# A nanobody against proteasome assembly chaperone 4

The starting design is a nanobody that lays its CDR2 and CDR3 loops across the β-strands of proteasome assembly chaperone 4. All structures and binding outcomes here are computed, not measured, and may be mistaken.

Target sequence: MERPAAAGGGDVSLHNFSARLWEQLVHFHVMRLTDSLFLWVGATPHLRNLAVAMCTRYDSIPLSTALLGDTSDTMSTGLAQRLARKTSKQVFVSYNLPNTSSSFELLVESRIKEEMQAFPEKF

Starting nanobody: QWQLVESGGGLVQAGGSLRLSCTASGFILEDYINGWYRQTAGNEREWVAFIISEVLTVYADSVKGRFTISRDNAKNTVYLQMNSLKPEDTAVYYCAAHSLPYSSTSWGQGTPVTVSS

Numbering is sequential along each chain and follows no antibody scheme. In CDR2, F50, I52, V55, L56 and V58 cover a hydrophobic patch formed by target M31, L33, F38, L50, L67, L68 and F92. In CDR3, L100 and P101 gather around target W40. From CDR1, D31 reaches target P45 and I33 meets target M31, while framework W47 rests against target V12.

Each round makes substitutions in the best design so far, called the template.

## The surface around target W40 and P45

Round 1 makes D31E/L100I, and predicted affinity is lower. In the template, L100 lies against target H29, W40 and L47; the variant has no reliable placement. Isoleucine branches closer to the backbone and may fit this surface less well, though the longer acid at binder position 31 could also be responsible. The starting design remains the template.

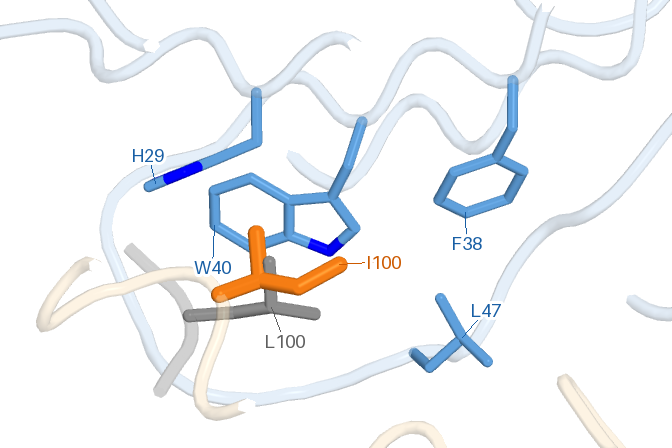
L100I beside target H29, W40 and L47, with the old side chain gray, the new one orange and target residues blue. Only one of the repeated predictions is pictured each time, with dashes for its possible hydrogen bonds; the text follows the consensus of the predictions, so the two can differ.

Round 2 makes D31Q/P101N, giving much higher predicted affinity and a new template. Binder Q31 still touches target P45. N101 keeps proline's contacts with target H27, W40 and P45, gives up T44, and adds a backbone hydrogen bond to H27. The nanobody shifts: its S99 backbone bonds to target H29, I33 also reaches that histidine, H98 meets target L14, and V55 leaves target L67. Unlike proline, asparagine has a backbone NH and no constraining ring, which plausibly helps CDR3 pair with the target strand. This round alone cannot separate the two substitutions.

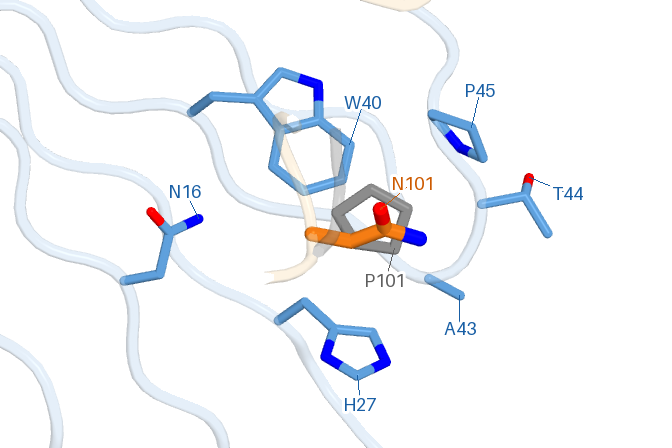
P101N among target H27, W40, T44 and P45.

## The hydrophobic patch and the flanks of CDR3

With L56Y/V58K in round 3, predicted affinity is lower, and the template stays. The nanobody sits differently. Its Y56 retains target F92 but exchanges F38 and L50 for L67 and a hydrogen bond to Q90. Binder K58 loses valine's contact with target L33, forming a salt bridge with D35 and hydrogen bonds to S36 and Q90. The new polar contacts apparently do not repay the lost hydrophobic packing.

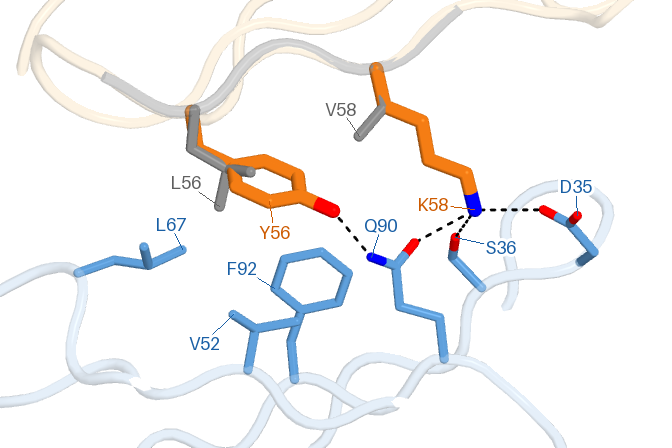
L56Y/V58K near target D35, S36, Q90 and F92, with the old binder laid onto the new pose.

Round 4 introduces I33W/S103Y and sharply lowers predicted affinity. Binder W33 keeps isoleucine's contacts with target H29, M31 and F38 and adds W40. Y103 presses against target N16, which serine only grazes. However, the nanobody shifts, and its L100 and Y102 lose their backbone hydrogen bonds to N16. The added bulk may push CDR3 out of alignment, so neither substitution is kept.

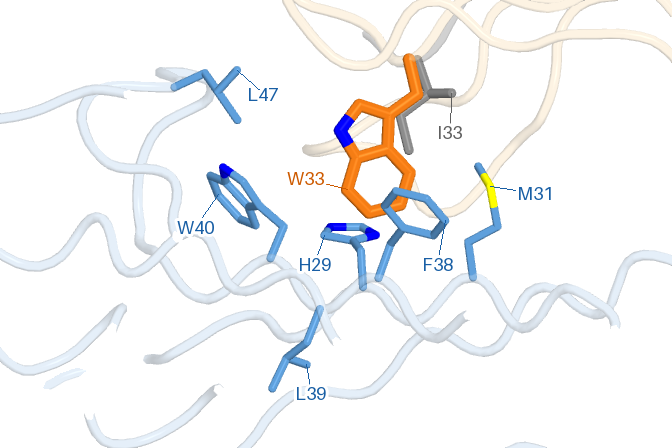
I33W with target H29, M31, F38 and W40.

Q31M/Y102L, in round 5, leaves predicted affinity about the same, and the template stands. Binder M31 touches target P45 as glutamine does, and L102 preserves the backbone hydrogen bond to target N16. A bond made by the main chain can survive a change of side chain, which may explain the tolerance.

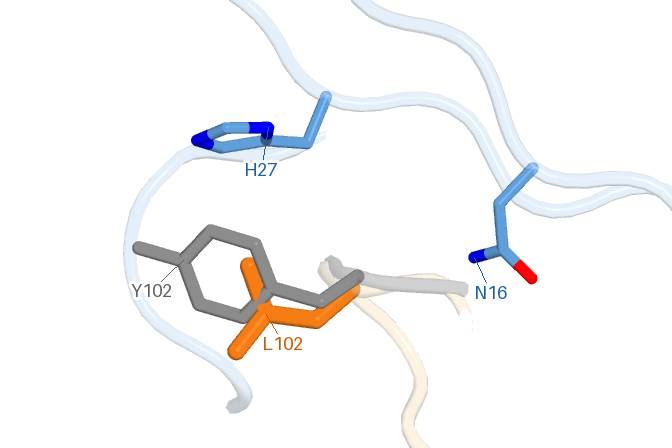
Y102L next to target N16 and H27.

## CDR3 at target H27

Round 6 pairs V55R/N101P, and predicted affinity falls steeply. No dependable complex emerges, so only the old contacts offer clues. Proline removes the backbone NH where binder N101 bonds to target H27, while arginine brings a charge to the place where V55 meets target L68. Either could be costly.

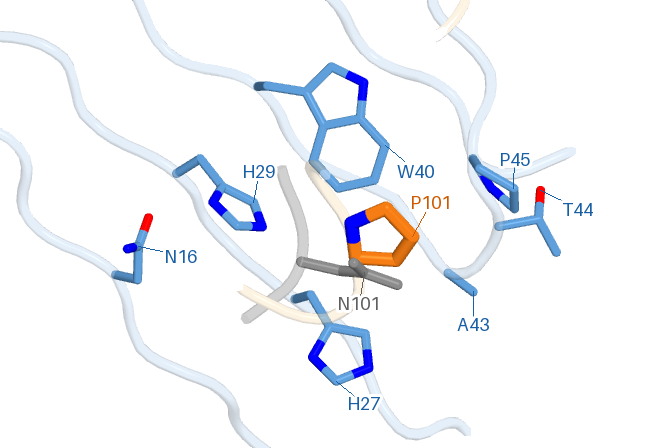
N101P amid target H27, H29, W40 and P45.

For E54D/N101H in round 7, predicted affinity is much lower, with the binding geometry unresolved. Binder E54 only brushes target L68, whereas N101 fits among target H27, W40 and P45. The larger histidine is therefore the likelier cause, although it is not tested alone.

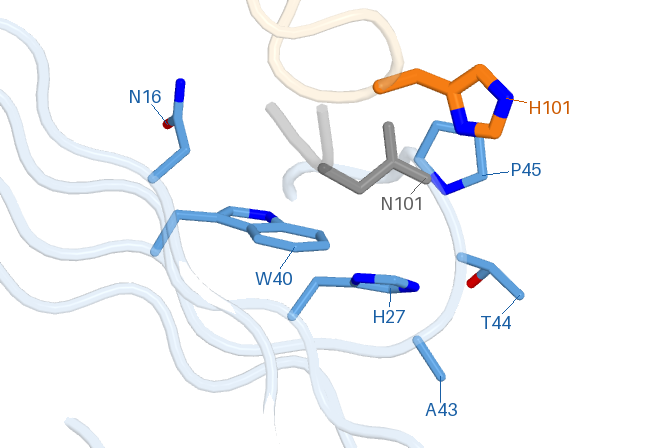
N101H alongside target H27, W40 and P45.

Round 8 makes I33L/N101D, again with far lower predicted affinity and no trustworthy placement. Both substitutions roughly preserve size. Aspartate, however, replaces a hydrogen-bond donor with a negative charge beside target W40, and leucine changes the shape presented to target H29, M31 and F38. Matching volume appears insufficient, and the round 2 template remains.

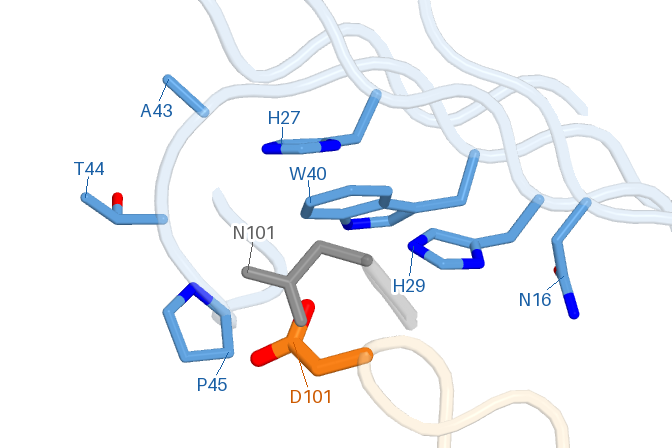
N101D with target H27, W40 and A43.

## Side chains facing target F38 and L14

In round 9, L56D/S103I lowers predicted affinity greatly. The variant cannot be placed with confidence. Binder L56 normally nestles among target F38, L50 and F92, where a carboxylate would shed water without finding a polar partner. That seems the larger problem, though isoleucine also adds bulk near target N16.

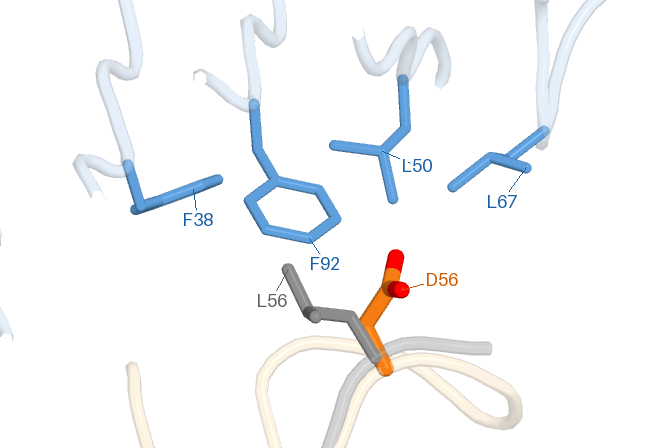
L56D by target F38, L50 and F92, with the variant laid onto the earlier design's pose.

Round 10 brings I33M/H98F, and predicted affinity is far lower. In the template, I33 touches target H29, M31 and F38, and H98 leans on target L14. Methionine is more flexible, and phenylalanine is larger and lacks histidine's polar atoms, but without a credible complex the cause stays open.

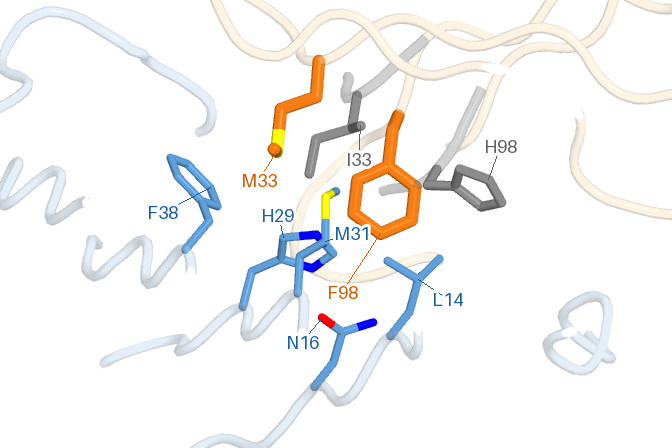
I33M/H98F near target L14, H29, M31 and F38.

L56F/N101F follows in round 11, with a large drop in predicted affinity and an uncertain arrangement of the partners. Aromatic rings replace smaller side chains at two sites, one against target F38 and the other against target W40. Crowding at either is plausible.

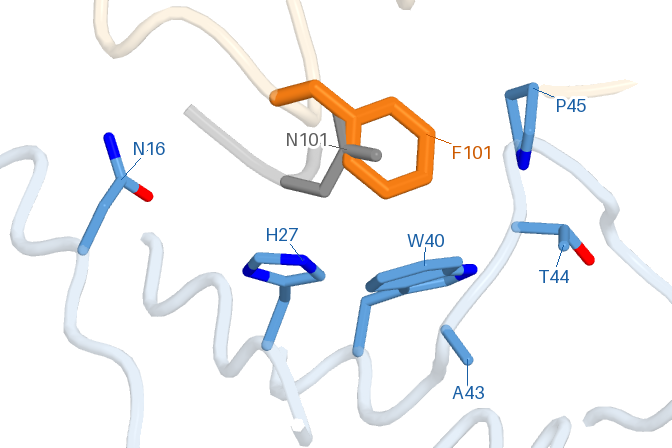
N101F beside target H27, W40 and P45.

Round 12 combines L56F/H98L, and predicted affinity is again much lower. Binder F56 still touches target F38, L50 and F92, and L98 still touches target L14, although the nanobody shifts. The contacts do not explain the loss. The template is unchanged.

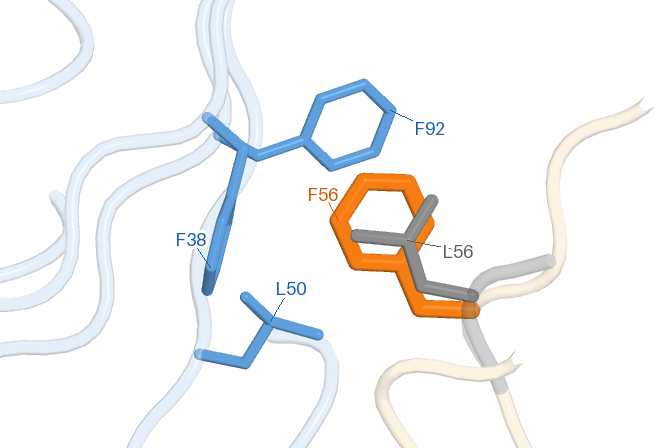
L56F among target F38, L50 and F92.

## The CDR3 backbone along target N16, H27 and H29

H98E/N101P, in round 13, gives far lower predicted affinity and no well-defined complex. Glutamate puts a charge beside target L14, and proline presumably disrupts the backbone bond to target H27. Every replacement of binder N101 fares badly, which suggests a specific role for asparagine, though each comes with a second substitution.

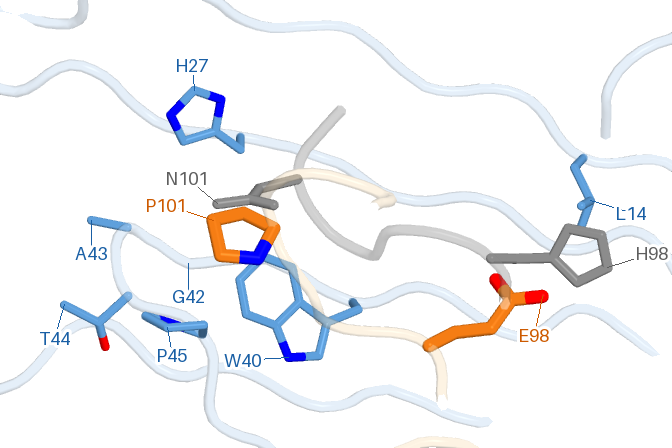
H98E/N101P with target L14, H27, W40 and P45.

Round 14 makes S99R/L100Y, and predicted affinity drops far below the template's. The backbones of binder S99 and L100 bond to target H29 and N16 respectively, and the leucine lies against target W40 and P45. Two larger side chains may prevent this close approach, but the variant's position is too uncertain to tell.

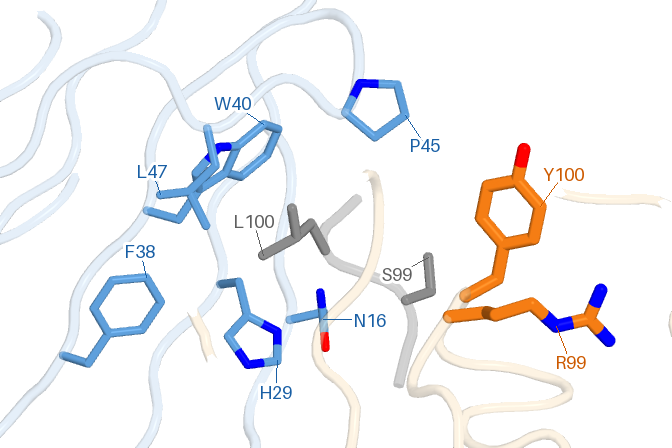
S99R/L100Y near target N16, H29 and W40, with the variant laid onto the earlier design's pose.

With Q31D/Y102S in round 15, predicted affinity is higher, and the variant becomes the template. Binder D31, the starting residue, touches target P45 as before, and S102 keeps the backbone hydrogen bond to target N16. The tyrosine ring appears dispensable, as in round 5. These unchanged contacts do not reveal why the design improves or which substitution helps.

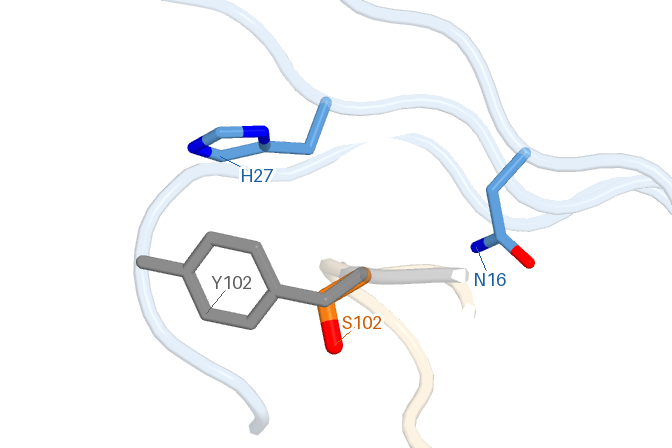
Y102S beside target N16 and H27.

Round 16 introduces I52L/L100M, for which predicted affinity is much lower, so the template stays. Binder L52 retains target M31 and F38, and M100 retains both target W40 and the backbone bond to N16. A poorer fit of side-chain shape is possible, but the contacts show no cause.

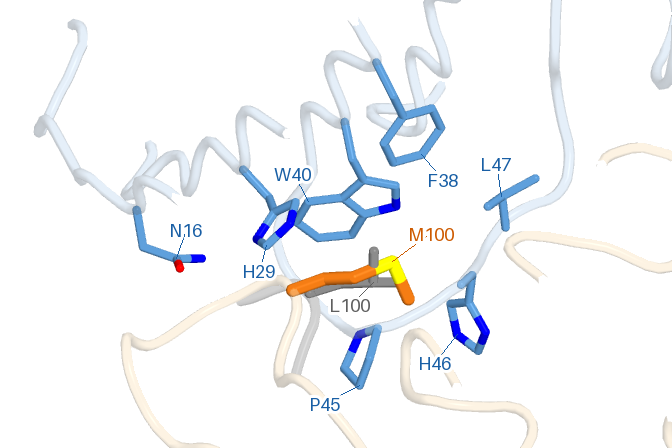
L100M with target N16, H29, W40 and L47.

## The interface as a whole

The best design is the round 15 template: QWQLVESGGGLVQAGGSLRLSCTASGFILEDYINGWYRQTAGNEREWVAFIISEVLTVYADSVKGRFTISRDNAKNTVYLQMNSLKPEDTAVYYCAAHSLNSSSTSWGQGTPVTVSS

Its predicted affinity is far higher than the starting design's, and its interface is modelled with confidence. Because position 31 returns to aspartate, the net change is only P101N/Y102S. In this complex, the binder's N101 side chain also forms a hydrogen bond to the backbone of target A43.

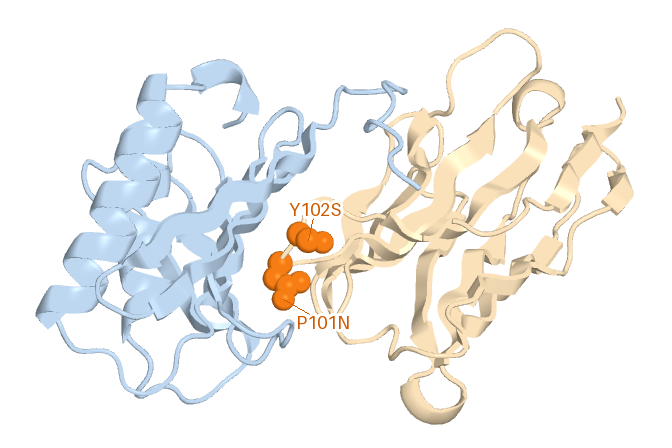
The whole final complex, with the target pale blue, the binder pale orange and side chains that differ from the start as orange spheres.

The predictions favor a binder whose CDR3 backbone, from position 99 to 102, forms hydrogen bonds with target H29, N16 and H27. Asparagine is preferred at binder position 101, where a compact, neutral amide can both pack and bond. It is best accompanied by H98 against target L14, a small S99, and L100 against target W40. On the hydrophobic patch, the favored side chains are aliphatic: binder I33 and I52 over target M31 and F38, L56 among target F38, L50 and F92, and valines at 55 and 58. Binder positions 31 and 102 are more permissive, with aspartate and serine the best pair tried.

Since substitutions come in pairs, individual warnings are inferences. The predictions argue against proline, charge or rings at binder position 101, charges on the hydrophobic patch, and extra bulk at 33, 56, 99, 100 or 103. Even conservative hydrophobic exchanges can lower predicted affinity, and added side-chain contacts appear a poor trade for the backbone hydrogen bonds of CDR3.